# Design review: a nanobody against a SnoaL-like polyketide cyclase

The target is a SnoaL-like polyketide cyclase from Pseudomonadota.

Target sequence: MSDNANIQLARRWFEDVWNRRHDATVHELLHAEAVGHLEGADVHGVNEFLAARAALLGAFPDLRVTLESVIGQGDDVVVRWSATATHRGADLGLAPSNRAVGFRGISWFRFADGRIVEGWDAWNQGGLLASLQAVA

Starting nanobody, numbered sequentially along the chain: DVQLVESGGGLVQPGGSLRLSCAASGDDIRVVSAGWYRQAPGKQRELVATIAFFNETNYADSVKGRFTISRDNAKNTVYLQMNSLRPEDTAVYYCNARVLTDTYDKEDYWGQGTLVTVSS

This is the structural model for those sequences.
């Protein structure tokens, strides 16, 4: 019961926040004091998360995330995802290459009372950025 | 309202060091990315260093190995540590940052500049 509810919240998080860019869902689902352990930076609360998203979407404005598998137990949900994008912006420190890219990762969510209180991302952000630097 | 305030400029001897700071002020703001630029008299403004949200950095060739850009997200502050300063580093240094306010727009801001003079 709670596992299914948290799984549906994790699905909604990716669809609304990453695919549809709905800011209202960030405020609804993210605890005000939540901690996100993103690749390369920890983010605390809504405003820091939104800044991190803005950087990623500023580099990859057409980012699309597909959920490959979602499993949950108790307060924890783990998502295996893949993503496609085109490198059209400079917000990750590289001049736009216009290359189409694909990458994949795993995200771990911890919920309390229907809100994300902590999250962990694991994906090869460094490898993606290195491949974009090698454009030529 | 968002303001970028630079500090740390001044007069220094060749070979000396200075640390520039760029503090972003405002309610619930976050620096997304930032950079330092400089403009010597009669020259165009040139890029010195940039730092992206995940700490990806880039440097102009003329400053590599001598300057280090860094950020402190808790203070919404970006730093430029300038070591082994040379007279050709003399310029007004400007901070530029993309700043996110709440769910508000990302906007580019510039500071007023801080003068660095390296005199022999």

All structures and binding outcomes here are computed predictions, not laboratory measurements.

## Candidate 1

The binder mutations are Glu56 to Trp, Leu100 to Met and Asp102 to Tyr. Glu56, in CDR2, rests against target Leu92 and Leu129. In CDR3, Leu100 meets target Leu50, while Asp102 has no steady partner.

The candidate is predicted to bind more weakly than the starting design, which remains the parent sequence. Trp56 adds target Leu128 and a hydrogen bond to Gln125, and Met100 adds target Ala51, but binder Phe54 loses target Glu39 and Gly40. The bulky indole may displace its neighbor.

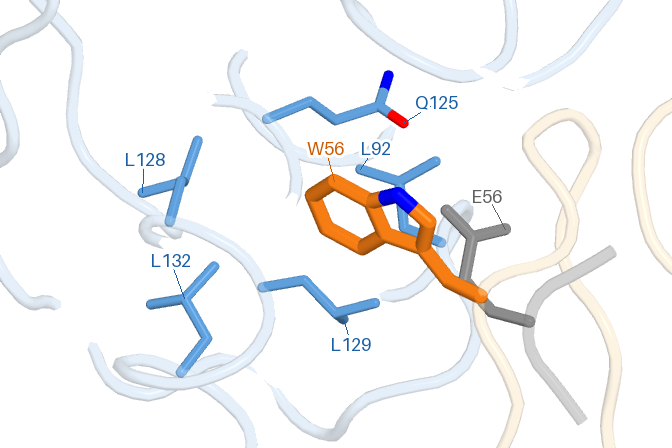
Glu56 to Trp near target Leu92, Gln125, Leu128 and Leu129, with the old side chain gray, the new one orange and target residues blue. Each close-up shows one of several predicted models, with close polar atoms joined by dashes; a bond that most other predictions lack is treated as absent in the text.

## Candidate 2

This candidate combines Ala52 to Asn, Phe54 to Tyr and Asp102 to Asn. In CDR2, binder Ala52 touches target Leu92, and Phe54 sits among target Leu38, Glu39, Gly40, Ala41, Leu56, Leu92 and Gln125.

Predicted binding is about the same, so the parent sequence stays. Asn52 and Tyr54 hydrogen-bond to the backbones of target Leu92 and Ala52, respectively. The ring leaves target residues 39 to 41, which may cancel those gains.

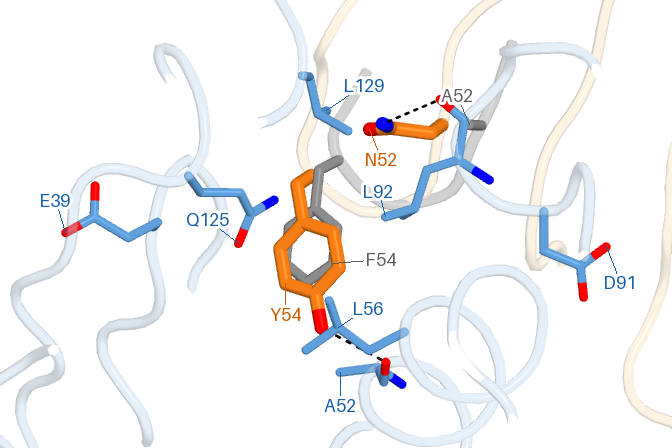
Phe54 to Tyr and Ala52 to Asn, with target Ala52, Leu56 and Leu92.

## Candidate 3

Phe53 to Gly and Glu56 to Lys both fall in CDR2. Phe53 covers target Val43, Ala51, Ala52 and Ala55, and Glu56 meets target Leu92 and Leu129.

The pair is predicted to bind far more weakly, and no reliable bound arrangement emerges. Glycine probably uncovers a hydrophobic patch and loosens the loop, although the lysine may also contribute.

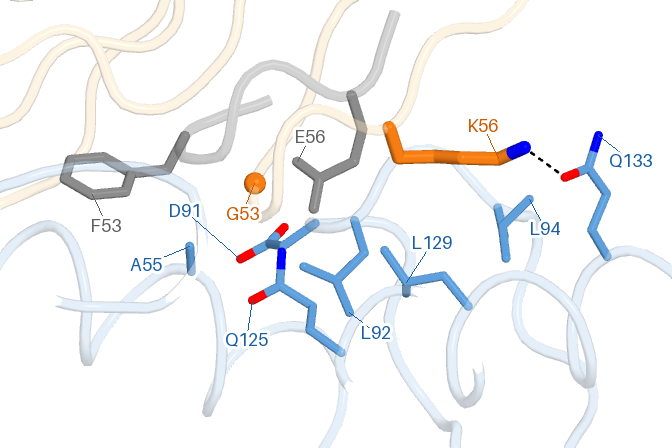
Phe53 to Gly and Glu56 to Lys, with target Ala55, Leu92 and Leu129.

## Candidate 4

Asn58 to Pro replaces a CDR2 residue that hydrogen-bonds to the backbone of target Gly93. Leu100 to Phe enlarges the side chain facing target Leu50.

Much weaker binding is predicted, with the nanobody's placement uncertain. Proline cannot donate a hydrogen bond and phenylalanine may crowd the target helix, so either could be responsible.

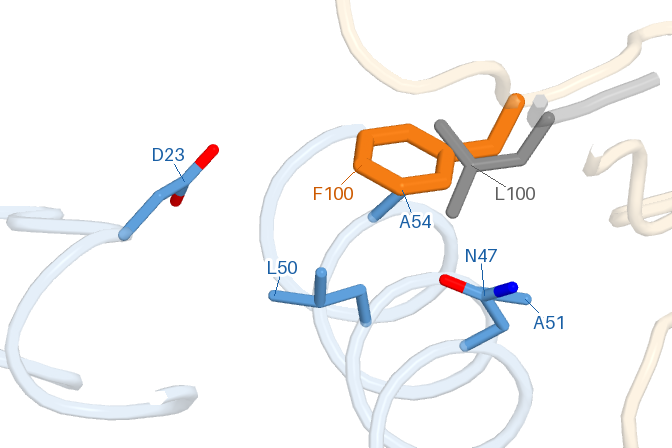
Leu100 to Phe beside target Leu50, Ala51 and Ala54.

## Candidate 5

The mutations are Phe54 to Glu, Glu56 to Tyr and Lys106 to Thr. Phe54 and Glu56 share target Leu92. Lys106, in CDR3, touches target Ala54, hydrogen-bonds to its backbone and forms a salt bridge with target Asp91.

This candidate is predicted to bind far more weakly and has no dependable pose. Placing a carboxylate among the target leucines around binder position 54 is a plausible cause.

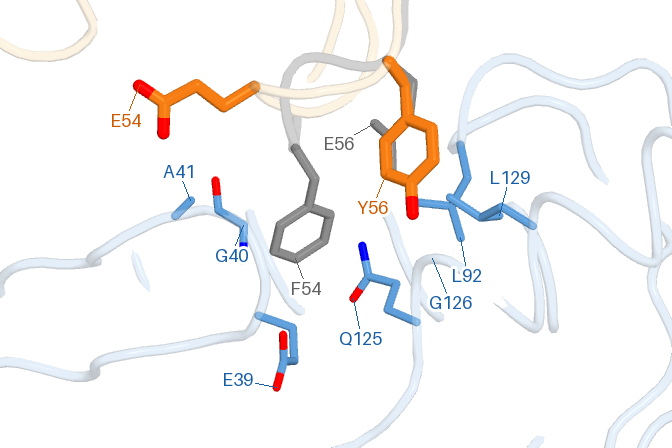
Phe54 to Glu and Glu56 to Tyr, overlaid on the parent pose near target Gly40, Leu92 and Leu129.

## Candidate 6

Asp28 to Gly changes a CDR1 residue that grazes target Asn47, and Ala52 to Thr changes one lying against target Leu92.

Together they are predicted to bind far more tightly, and this becomes the parent sequence. Both positions keep their partners, while binder Phe53 loses target Ala55 and Phe54 loses target Glu39. The contacts do not explain the gain, and neither mutation can be credited alone.

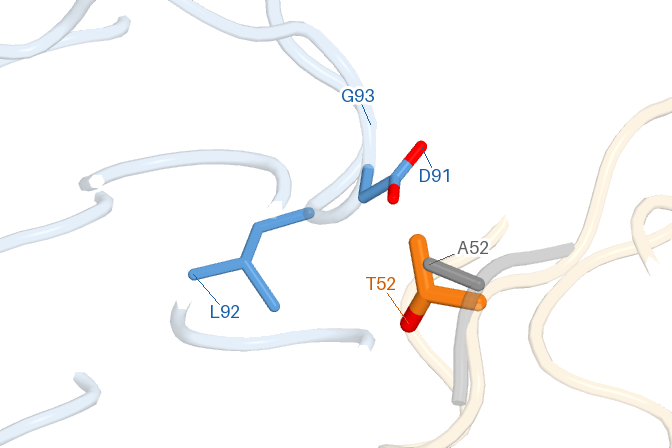
Ala52 to Thr beside target Asp91, Leu92 and Gly93.

## Candidate 7

Glu56 to Asp shortens the side chain touching target Leu129. Arg98 to Tyr replaces a CDR3 residue that forms a salt bridge with target Asp91.

The prediction is for weaker binding. Asp56 only brushes target Gln125 and Leu129, Tyr98 finds no lasting partner, and binder Lys106 lets go of target Ala54. The lost charge pair likely accounts for part of the decline.

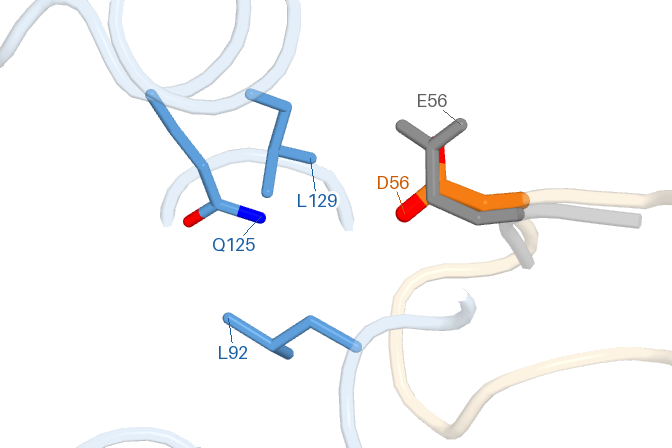
Glu56 to Asp near target Leu92, Gln125 and Leu129.

## Candidate 8

Phe54 to Asn comes with Tyr104 to Trp. Phe54 now contacts target Leu38, Gly40, Ala52, Leu56 and Leu92. Tyr104, in CDR3, lies against target Asp23 and Leu50 and hydrogen-bonds to His27.

The result is predicted to bind far more weakly, with no trustworthy complex to inspect. A small polar amide probably fills the ring's hydrophobic pocket poorly, though the tryptophan's share is unknown.

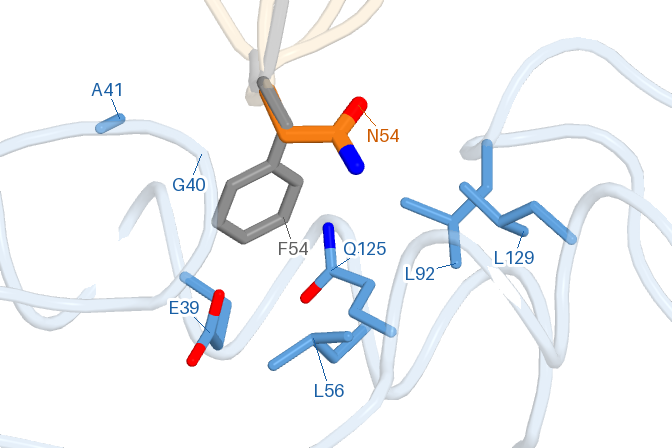
Phe54 to Asn, overlaid on the parent pose near target Gly40, Leu56 and Leu92.

## Candidate 9

Here the mutations are Val31 to Ile, Thr103 to Asp and Lys106 to Leu. Val31, in CDR1, skims target Ala51, Thr103 has no steady contact, and Lys106 engages target Ala54 and Asp91.

Tighter binding is predicted, and all three enter the parent sequence. None of the new residues touches the target consistently, so the gain has no evident contact explanation. The lysine's interactions appear dispensable in this combination.

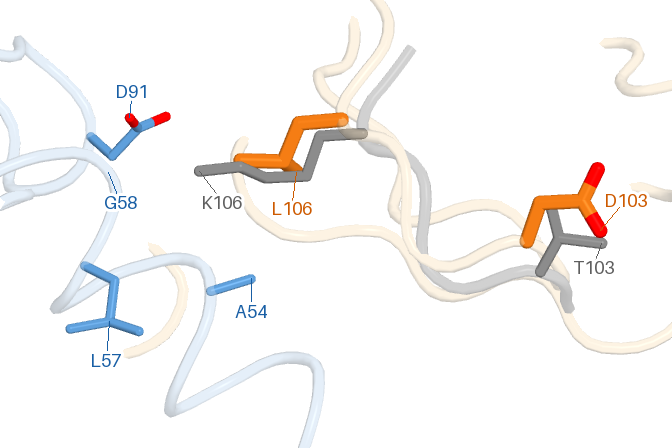
Lys106 to Leu and Thr103 to Asp, with target Ala54 and Asp91.

## Candidate 10

This candidate carries Asn55 to Ile, Arg98 to Leu and Tyr104 to Ile. Asn55, in CDR2, hydrogen-bonds to the backbone of target Gly40, Arg98 pairs with target Asp91, and Tyr104 meets target Asp23, His27 and Leu50.

It is predicted to bind far more weakly and cannot be placed with confidence. Aliphatic side chains cannot reproduce the hydrogen bonds or the salt bridge, which may explain the loss.

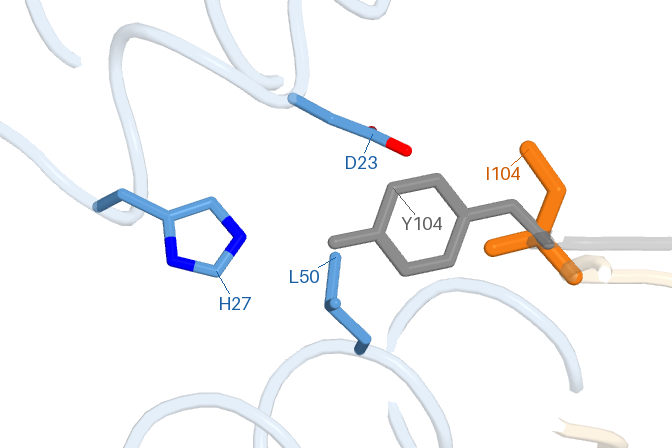
Tyr104 to Ile near target Asp23, His27 and Leu50.

## Candidate 11

Leu100 to Thr alters the residue resting on target Leu50 and Ala54, while Leu106 to Phe alters one with no steady partner.

Binding is expected to be much weaker. Thr100 only grazes target Ala51 and Ala54, while Phe106 now lies against that same Ala54. Threonine seems too short and polar to cover the helix, although the new ring could also interfere.

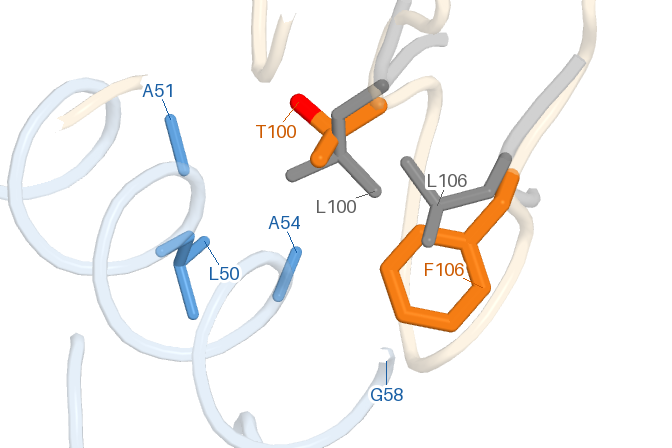
Leu100 to Thr and Leu106 to Phe beside target Leu50, Ala51 and Ala54.

## Candidate 12

Arg30 to Thr, Phe54 to Leu and Arg98 to Asn span all three CDRs. Arg30 lies along target Asn47 and Ala51, Phe54 occupies the leucine-lined pocket, and Arg98 pairs with target Asp91.

The combination is predicted to bind far more weakly, without a credible pose. Leucine may underfill the pocket, but the loss of two arginines prevents assigning a cause.

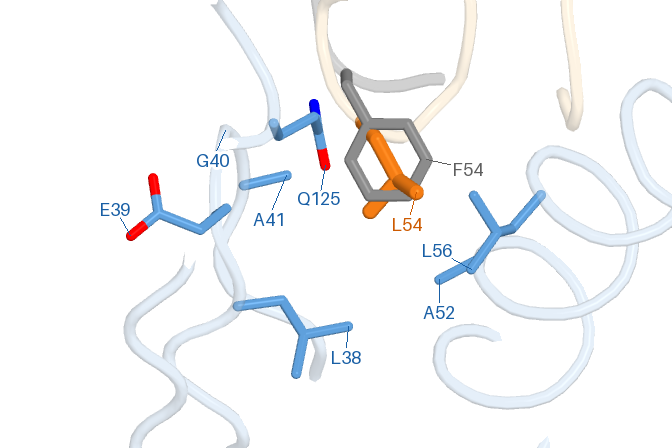
Phe54 to Leu among target Leu38, Gly40, Ala52 and Leu56.

## Candidate 13

The mutations are Phe53 to Asn, Asn58 to Lys and Leu100 to Pro. Phe53 covers target Ala41, Val43, Ala51 and Ala52, Asn58 bonds to target Gly93, and Leu100 touches target Leu50 and Ala54.

Predicted binding is far weaker, and the bound geometry is unresolved. Replacing two hydrophobic residues that rest on the same target helix is probably costly.

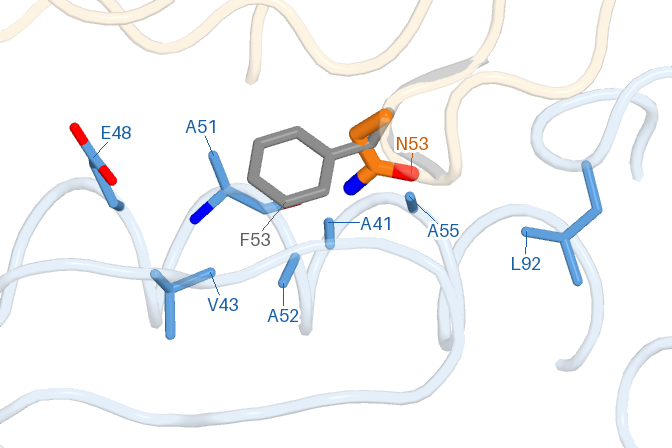
Phe53 to Asn, overlaid on the parent pose near target Val43, Ala51 and Ala52.

## Candidate 14

Asn58 to Leu and Arg98 to Ser change two polar links to one target loop: the hydrogen bond to Gly93 and the salt bridge to Asp91.

This pair is predicted to bind far more weakly. Neither replacement keeps a steady contact, suggesting that at least one of the links matters.

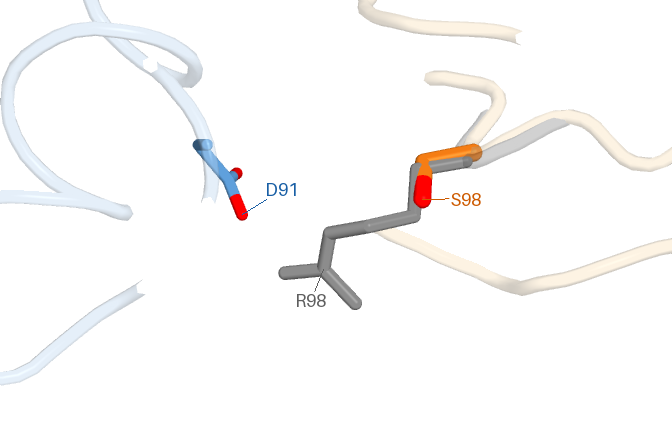
Arg98 to Ser with target Asp91.

## Candidate 15

Ser33 to Val, in CDR1, joins Thr52 to Gly and Glu56 to Val. Ser33 brushes target Asp91, Thr52 touches target Leu92, and Glu56 meets target Leu129.

Predicted binding is essentially unchanged, and the parent sequence stands. Val33 settles against target Asp91, Val56 meets target Leu94 and Leu129, and binder Thr50 gains a hydrogen bond to target Gly93. Gly52 only skims the target and binder Asn55 loses its bond to target Gly40, so gains and losses may balance.

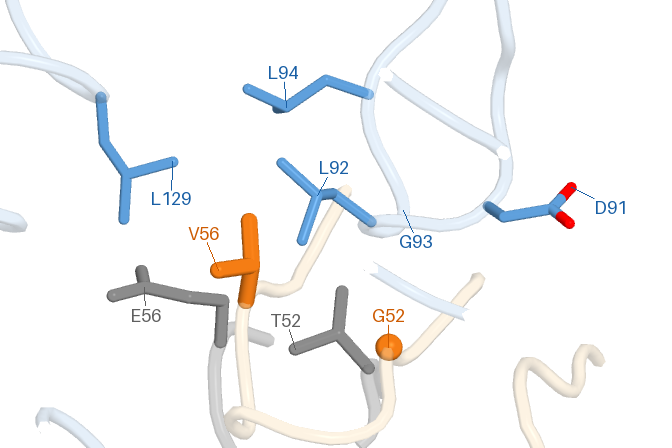
Glu56 to Val and Thr52 to Gly near target Leu92, Leu94 and Leu129.

## Candidate 16

Ile29 to Ser changes a CDR1 residue with no steady contact. Tyr104 to Ser removes the ring that meets target Asp23, His27 and Leu50.

The candidate is predicted to bind more tightly and becomes the parent sequence. Ser104 hydrogen-bonds to target Asp23, while Ser29 remains unengaged. A small hydroxyl donor may suit that carboxylate, though an indirect effect of Ser29 is also possible.

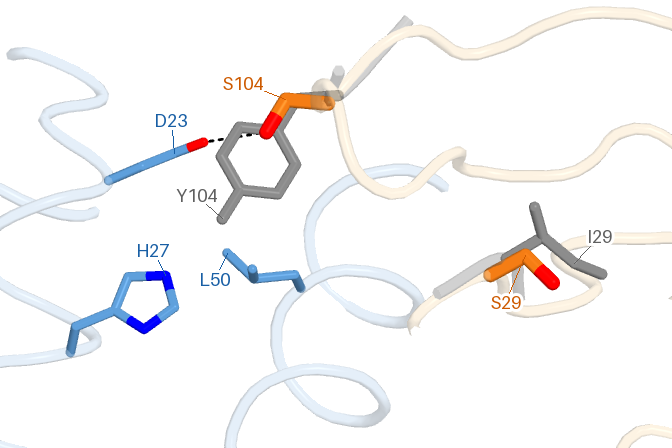
Tyr104 to Ser and Ile29 to Ser, with target Asp23, His27 and Leu50.

## Candidate 17

Ser33 to Val and Glu56 to Val return, now with Thr52 retained. The original residues lie by target Asp91 and Leu129, respectively.

Little change in binding is predicted, and neither mutation is kept. Val33 contacts target Asp91, Val56 grazes target Leu92 and Leu129, and Phe54 gains target Ala55. Asn58 recovers a bond to target Gly93 that the parent sequence now lacks. Lost packing of Arg98 against target Asp91 and Leu100 against target Ala54 may offset these gains.

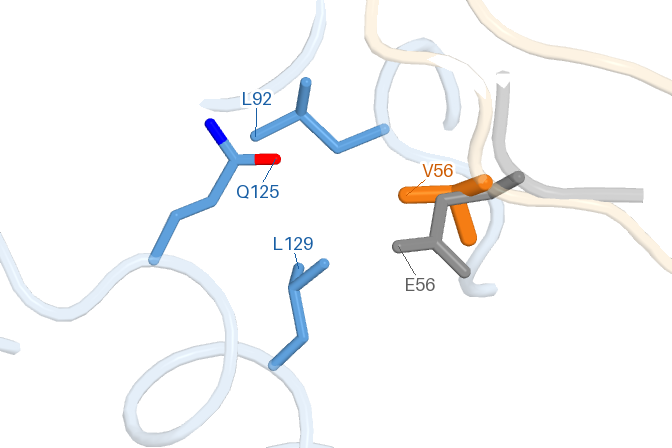
Glu56 to Val near target Leu92, Gln125 and Leu129.

## Candidate 18

Arg30 to Lys changes the residue along target Asn47 and Ala51, and Thr52 to Ile changes the one against target Leu92.

Far weaker binding is predicted, with no reliable pose. Isoleucine may be too bulky and nonpolar for this spot, or lysine may lack the flat packing surface that arginine offers.

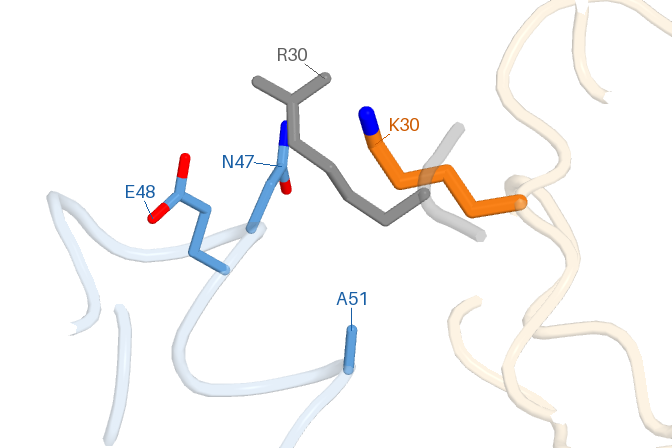
Arg30 to Lys near target Asn47, Glu48 and Ala51.

## The resulting design

Candidate 16 is the best overall and is predicted to bind far more tightly than the starting nanobody, with a confidently modelled interface. It carries Asp28 to Gly, Ile29 to Ser, Val31 to Ile, Ala52 to Thr, Thr103 to Asp, Tyr104 to Ser and Lys106 to Leu.

Final sequence: DVQLVESGGGLVQPGGSLRLSCAASGDGSRIVSAGWYRQAPGKQRELVATITFFNETNYADSVKGRFTISRDNAKNTVYLQMNSLRPEDTAVYYCNARVLTDDSDLEDYWGQGTLVTVSS

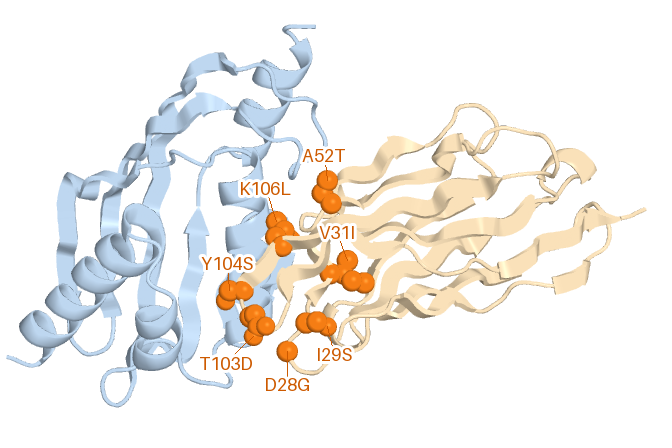
The final complex, with the target pale blue, the binder pale orange and side chains that differ from the start as orange spheres.

## What this target wants from a binder

The predictions favor a hydrophobic center: binder Phe53 over target Val43, Ala51 and Ala52, binder Phe54 among target Leu38, Leu56 and Leu92, and binder Val32 and Leu100 along the helix bearing target Ala54. Tyrosine at binder position 54 is tolerated in one combination.

Around that center, they favor Arg98 paired with target Asp91, Arg30 along target Asn47, and Asn55 and Ser104 hydrogen-bonding to target Gly40 and Asp23, respectively. A compact residue such as Thr52 suits target Leu92. Binder position 56 accepts glutamate or, alongside Val33, valine, and the Asn58 hydrogen bond is absent from the final model.

The predictions disfavor nonaromatic residues at binder positions 53 and 54 and every tested replacement of Arg30, Arg98 or Leu100. Each of these changes comes with other mutations, so the individual preferences remain inferences.